A glutamate on one of the target's helices was the focus of this site, with side chain and backbone groups of the nanobody's CDR2 loop gathered around it. The target was a MoaD/ThiS family protein from Heimdallarchaeum.

Target sequence: MRVIFRLFGQLRSTLGNKAEVEIELEDKEITVLEAIEFLTKTYPELDGLLFTNKKLHSFYNIMINSKTIHHEELSTYLVTEDKTEISILPFVAGG

Starting nanobody (VHH): QVQLQESGGGLVQPGGSLRLSCAASGTIVEDGIFGWYRQAPGKERELVASINLSDVTNYAESVEGRFTISRDNVKNTLYLQMNSLKPEDTAMYYCRDRFTGSWGQGTQVTVSS

Backbone model:
Amino acid sequence: MRVIFRLFGQLRSTLGNKAEVEIELEDKEITVLEAIEFLTKTYPELDGLLFTNKKLHSFYNIMINSKTIHHEELSTYLVTEDKTEISILPFVAGG
Amino acid sequence: QVQLQESGGGLVQPGGSLRLSCAASGTIVEDGIFGWYRQAPGKERELVASINLSDVTNYAESVEGRFTISRDNVKNTLYLQMNSLKPEDTAMYYCRDRFTGSWGQGTQVTVSS
Repeated sequence: MRVIFRLFGQLRSTLGNKAEVEIELEDKEITVLEAIEFLTKTYPELDGLLFTNKKLHSFYNIMINSKTIHHEELSTYLVTEDKTEISILPFVAGG
Repeated sequence: QVQLQESGGGLVQPGGSLRLSCAASGTIVEDGIFGWYRQAPGKERELVASINLSDVTNYAESVEGRFTISRDNVKNTLYLQMNSLKPEDTAMYYCRDRFTGSWGQGTQVTVSS
């Protein structure tokens, strides 16, 4: 299964302005949190930006198919479709 | 190279307990995404327990409340504590580094009276 990450802001600039990166894994399903962790193992320079004390930094908004995935759902929300796009948006609107 | 070595399997009576170990080299258990899988005769290999980088654990419904995945970061070892074992838990058990796709060789668990 392949997962496509759309990156913005500092995440994008840290990877040389790559707007999209793809990870490939043998599992047929994975949680959104696990997918983001695969991303940080593939690109270790993102780990300190995305995670603080092993928790996803609250600065980031996670979206699939224009739907926001709340942080409390990340560890249970399953990605099952090949080429699913996960957008990681810096900056939380509102507040 | 990632190498995974399972141990702790054996023959046990229904209701008994076993603790499986997976000694790892070439990968750091603390920094990994790991799982325990099992394969019973005539069945496909299935994930029974997982632990991720954030220490979030997940379990198959058939083992929920009976099995516990954990890790010892000092010994670089993954564990599966299996309690209240049933004949249906009889299988070859494998640990896996889910990021690299590496498998251990497996350890047999047989639950029989």

Numbering runs sequentially along each chain rather than by an antibody scheme, and that glutamate was target E37. Nearby, binder I33 and F99 rested against target F38, while binder R96 and R98 met an acidic patch formed by target E26, D27 and E34. Target K41 and K54 supplied positive charge. Every structure here was modelled, and every verdict on binding was a prediction drawn from the modelled interface, not a measurement. Each step was applied to, and compared with, the best design so far, called the working design.

## Step 1: L53R

Binder L53, in CDR2, lay against target E37 and K41 and hydrogen-bonded to E37 through its backbone. The predicted effect of arginine was positive, and L53R entered the working design. R53 formed a salt bridge with target D47 and leaned on target K54. Reaching a new acidic partner probably outweighed the losses, which included hydrogen bonds to target E37 and K41.

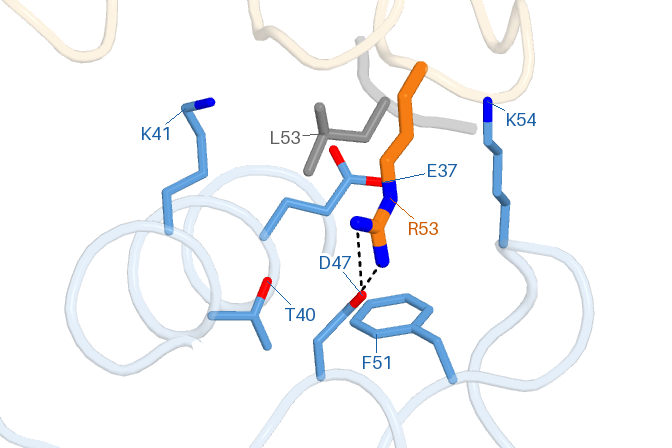
L53R with target E37, T40, K41, D47, F51 and K54, showing the old side chain in gray, the new one in orange and target residues in blue. Dashes in these pictures mark polar contacts in a single prediction; only those that persist from model to model count as bonds in the text.

## Step 2: S54M+R98D

Binder S54 hydrogen-bonded to the backbone of target K54, while R98, in CDR3, paired with target D27 and E34 and bonded to the E29 backbone. The variant was expected to be a far weaker binder and was dropped. It could not be placed reliably on the target. Aspartate facing an acidic patch was a plausible cause, although its effect could not be separated from the methionine's.

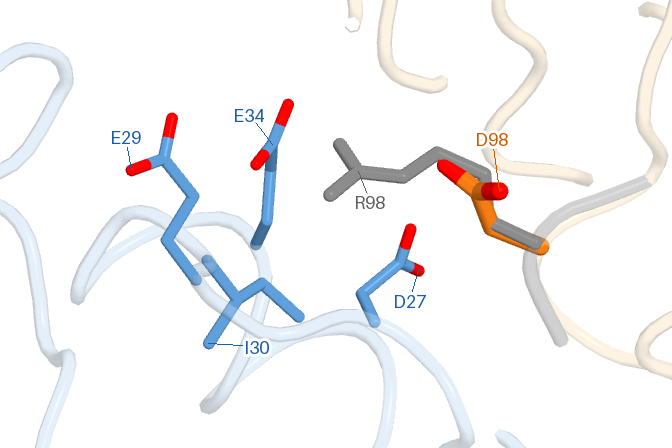
R98D, overlaid on the earlier design's pose, with target D27, E29, I30 and E34.

## Step 3: N52Y

Binder N52 touched target E37 and hydrogen-bonded to it. Tyrosine was predicted to destabilize the complex, so asparagine stayed. Y52 bonded to target T31 and E34 and lay across L33, E34 and E37, but binder R53 and S54 lost contacts with target K54, and binder E44 lost its salt bridge to target K28. The bulky ring may have gained its contacts by displacing others.

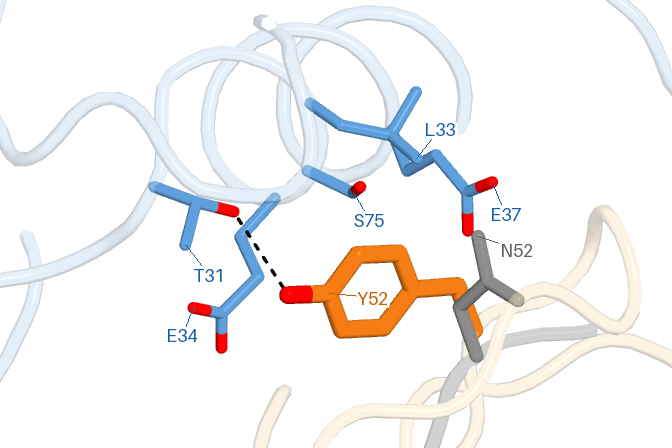
N52Y among target T31, L33, E34, E37 and S75.

## Step 4: I33N+N52Y

The same tyrosine came with a mutation of binder I33, in CDR1, which sat against target E34 and E37. The predicted effect was negative, and neither was kept. N33 hydrogen-bonded to target E37 and Y52 to T31, while binder Y37, E44 and S50 lost their links to target D27, K28 and E34, respectively. As before, local gains seemed to come at a cost elsewhere.

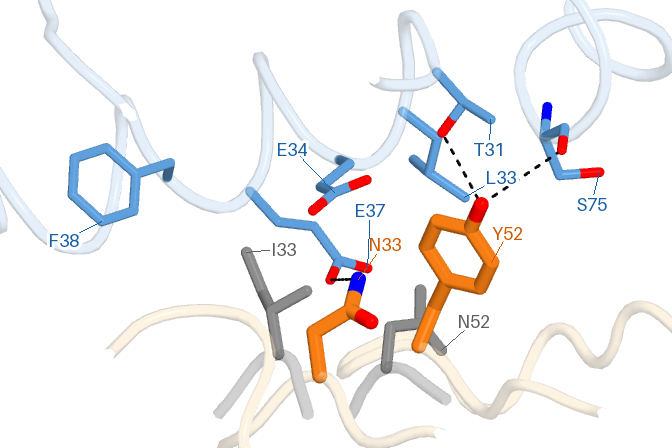
I33N+N52Y with target T31, L33, E34, E37, F38 and S75.

## Step 5: N52T

Binder N52, still bonded to target E37, was next replaced by threonine. This version was expected to be a stronger binder and became the working design. T52 preserved the hydrogen bond and packing with E37, and the backbones of binder D31 and R53 regained bonds to target K41 and E37. Binder I33 also reached K41. A compact polar residue apparently let the loops settle better than tyrosine had.

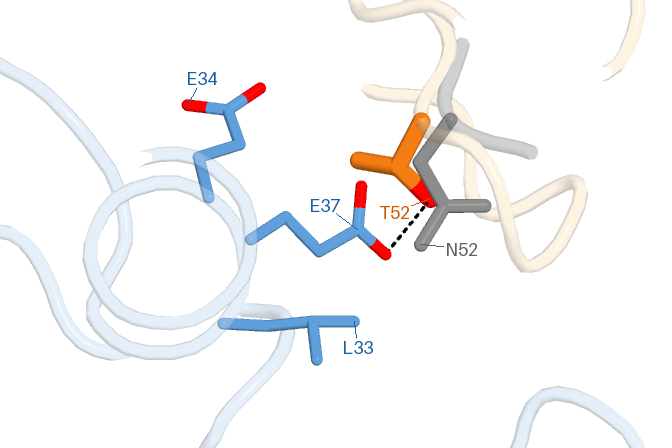
N52T beside target L33, E34 and E37.

## Step 6: I28D+E30S

In CDR1, binder I28 had no lasting contact with the target, and E30 only grazed target K54. Together the mutations were predicted to stabilize the complex, and both were carried forward. Neither new residue engaged the target consistently, and a salt bridge between binder D31 and target K41 disappeared. The contacts did not explain the gain.

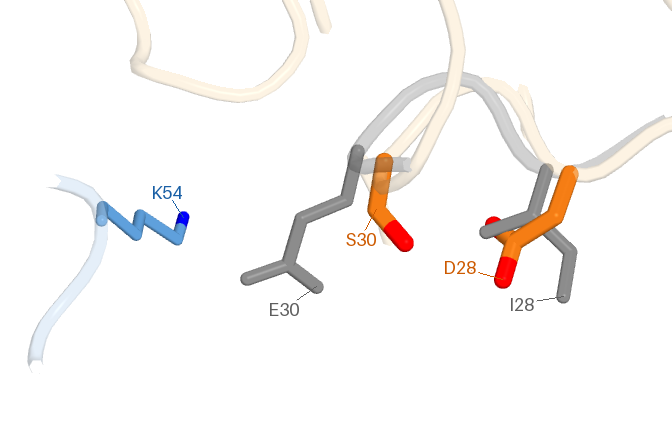
I28D+E30S with target K54.

## Step 7: S54D

Binder S54 now hydrogen-bonded to target E37 through both backbone and side chain, and it rested on target K54 while bonding to that residue's backbone. Aspartate had a negative predicted effect and was discarded. D54 found a salt bridge with target K55 but gave up the serine's hydrogen bonds. A hydroxyl can donate a hydrogen bond whereas a carboxylate cannot, which probably mattered beside E37.

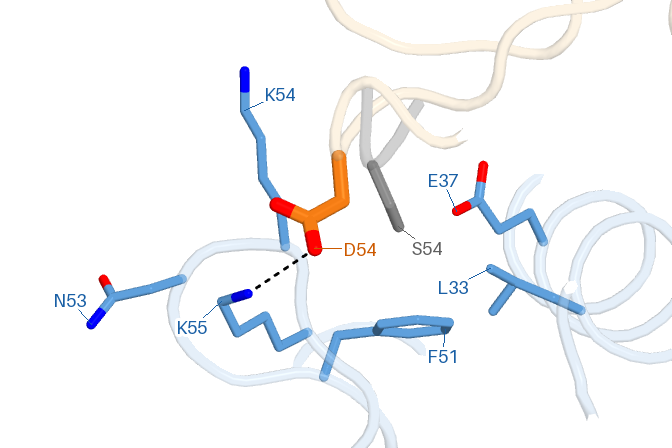
S54D among target L33, E37, F51, N53, K54 and K55.

## Step 8: T52D+R53L

Binder T52 lay against target E34. R53 touched target E37 and K41, hydrogen-bonded to T40 and paired with D47. The double mutation was predicted to destabilize the complex greatly, and the working design stood. D52 placed negative charge beside target E34 and E37, while L53 reached neither T40 nor D47. Repulsion and the lost salt bridge could both have contributed.

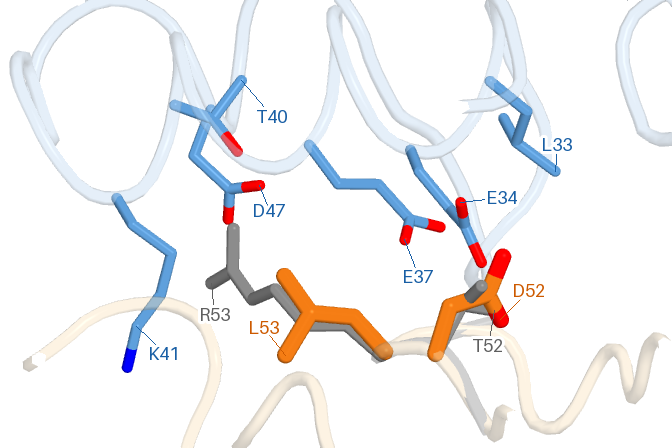
T52D+R53L with target L33, E34, E37, T40, K41 and D47.

## Step 9: S54A

This mutation removed only the hydroxyl of binder S54, which bonded to target E37 and the K54 backbone. A weaker binder was expected, so serine remained. A54 retained the backbone bond to E37 and the packing on K54, and no other contacts changed. That made this unusually clean evidence for the value of the hydroxyl.

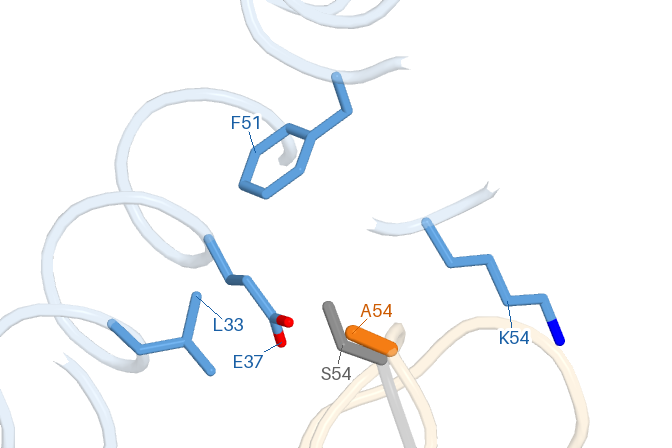
S54A beside target L33, E37, F51 and K54.

## Step 10: N58Y

Binder N58 hydrogen-bonded to the backbone of target S75. With tyrosine the predicted effect was negative, and the mutation was left behind. The ring settled on target T31 and L78, but the S75 bond vanished, as did the bond from binder S54 to target K54. The added packing seemingly did not repay those polar contacts.

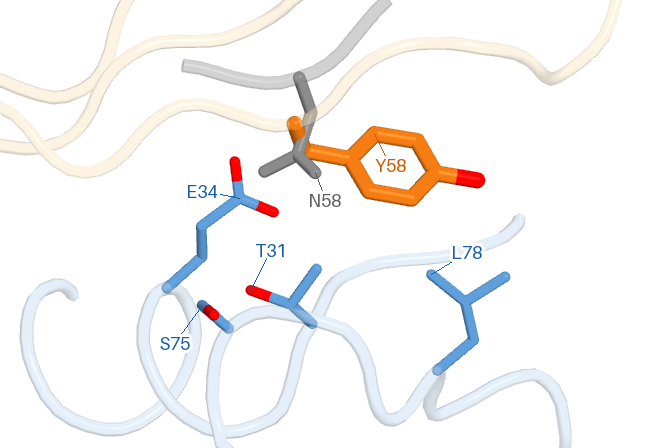
N58Y with target T31, E34, S75 and L78.

## Step 11: D31S

Binder D31 held target K41 through a backbone hydrogen bond. Serine was predicted to destabilize the complex severely and was not adopted. The backbone bond survived, though binder R53 no longer lay against target E37 and K41. Losing negative charge near K41 may have mattered, but the contacts did not fully account for so large an effect.

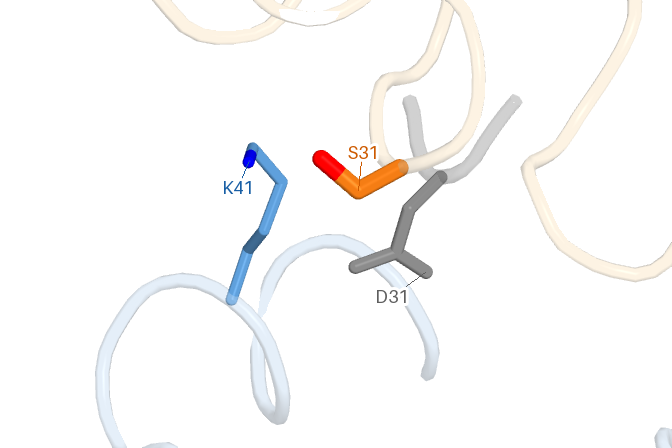
D31S beside target K41.

## Step 12: F34M

Binder F34, in CDR1, made no persistent contact with the target. The methionine variant was expected to be a stronger binder and took over as the working design. M34 also stayed clear of the target, but binder D31 recovered its salt bridge with target K41. The benefit was presumably indirect, perhaps through a shift in how CDR1 sat.

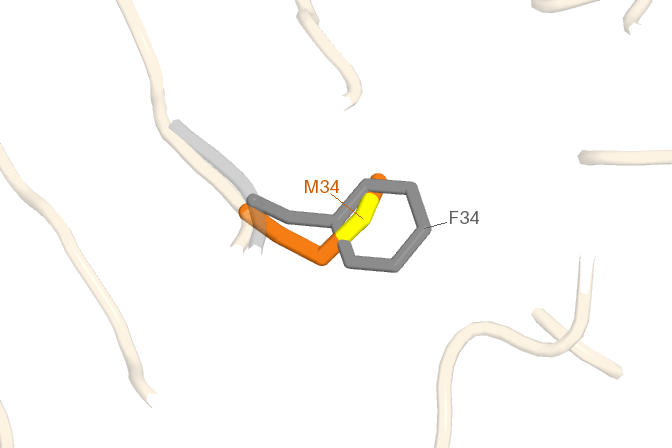
F34M, with no target residue near enough to be drawn.

## Step 13: I33L+R96K

Binder I33 nestled against target E37, F38 and K41, and R96 formed salt bridges with target E26 and D27. The predicted effect was strongly negative, and both mutations were dropped. K96 kept the salt bridges, while L33 traded K41 for E34, and binder D55 lost its pairing with target K54. With charge and hydrophobicity conserved, shape was the likely issue, though neither mutation could be singled out.

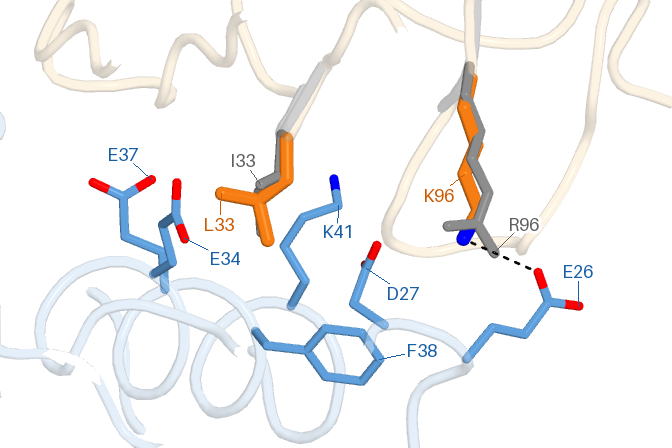
I33L+R96K with target E26, D27, E34, E37, F38 and K41.

## Step 14: D31Y+I33Y

Tyrosines replaced binder D31, the partner of target K41, and binder I33, which touched target E37, F38 and K41. A much weaker binder was expected, leaving the working design unchanged. No dependable bound arrangement emerged. The large rings may have crowded the helix, and the charge that paired with K41 was gone.

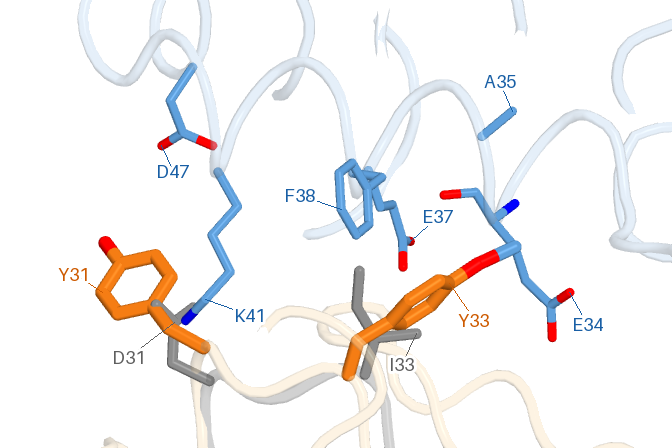
D31Y+I33Y with target E34, A35, E37, F38, K41 and D47.

## Step 15: D55R+F99I

Binder D55 formed a salt bridge with target K54, and F99 covered target F38, K41 and T42. This pair was predicted to destabilize the complex substantially and was set aside. R55 found no stable partner, and I99 fell short of T42. Reversing the charge near a lysine, shrinking the aromatic side chain, or both could have been responsible.

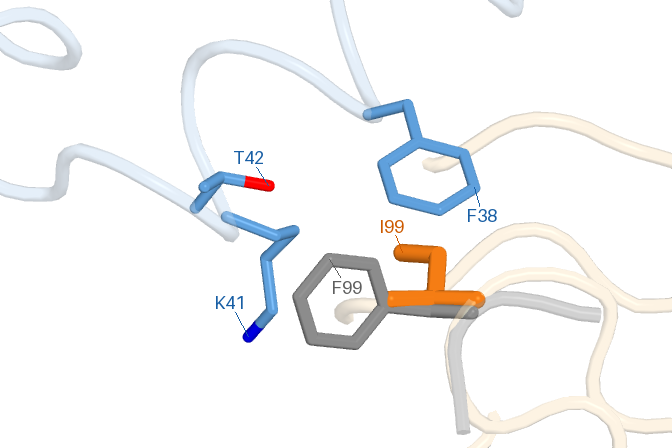
F99I against target F38, K41 and T42.

## Step 16: R96Y

Binder R96 bridged to target E26 and D27. Tyrosine's predicted effect was negative, so arginine was retained. Y96 touched and hydrogen-bonded to D27 but lost E26, and binder Y37 and S50 lost their bonds to target D27 and E34. A neutral hydroxyl was probably a poor substitute for positive charge at this acidic loop.

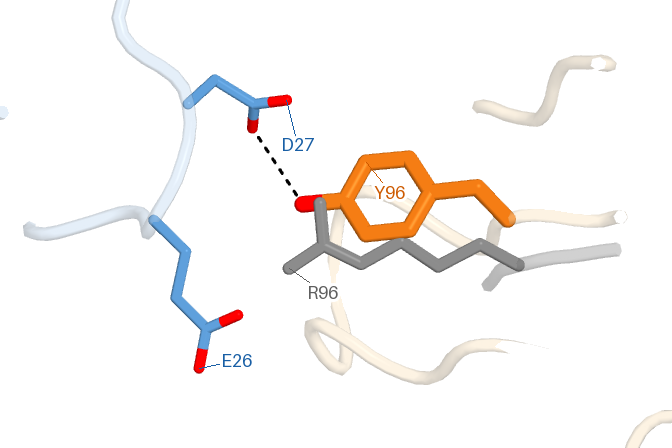
R96Y beside target E26 and D27.

## The resulting design and its interface

The best design overall was the one from step 12, carrying I28D+E30S+F34M+N52T+L53R. It was expected to be a far stronger binder than the starting nanobody, and its interface was modelled with confidence.

Final sequence: QVQLQESGGGLVQPGGSLRLSCAASGTDVSDGIMGWYRQAPGKERELVASITRSDVTNYAESVEGRFTISRDNVKNTLYLQMNSLKPEDTAMYYCRDRFTGSWGQGTQVTVSS

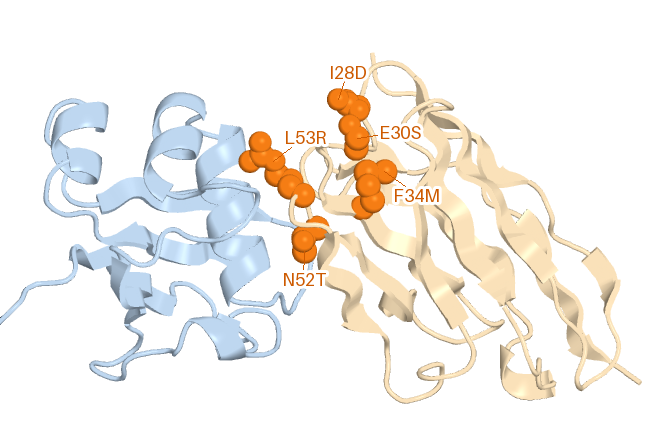
The whole final complex, with the target in pale blue, the binder in pale orange and side chains that differ from the start as orange spheres.

The predictions favored a binder that gripped target E37 with small hydroxyl-bearing residues, T52 and S54, and with the CDR2 backbone. Around that center they favored complementary charges: a long basic side chain at binder 53 for target D47, arginines at 96 and 98 for target E26, D27 and E34, and aspartates at 31 and 55 for target K41 and K54. Binder I33 and F99 provided branched and aromatic packing around target F38, and N58 a polar link to target S75. The evidence for binder positions 33, 55, 98 and 99 was less direct, since they changed only in pairs.

The predictions disfavored tyrosine at binder 52, 58 or 96, acidic side chains facing the target's acidic residues, and loss of the S54 hydroxyl or the D31 carboxylate. Extra contacts alone did not ensure better predicted binding, whereas some mutations in CDR1 improved it without steadily touching the target.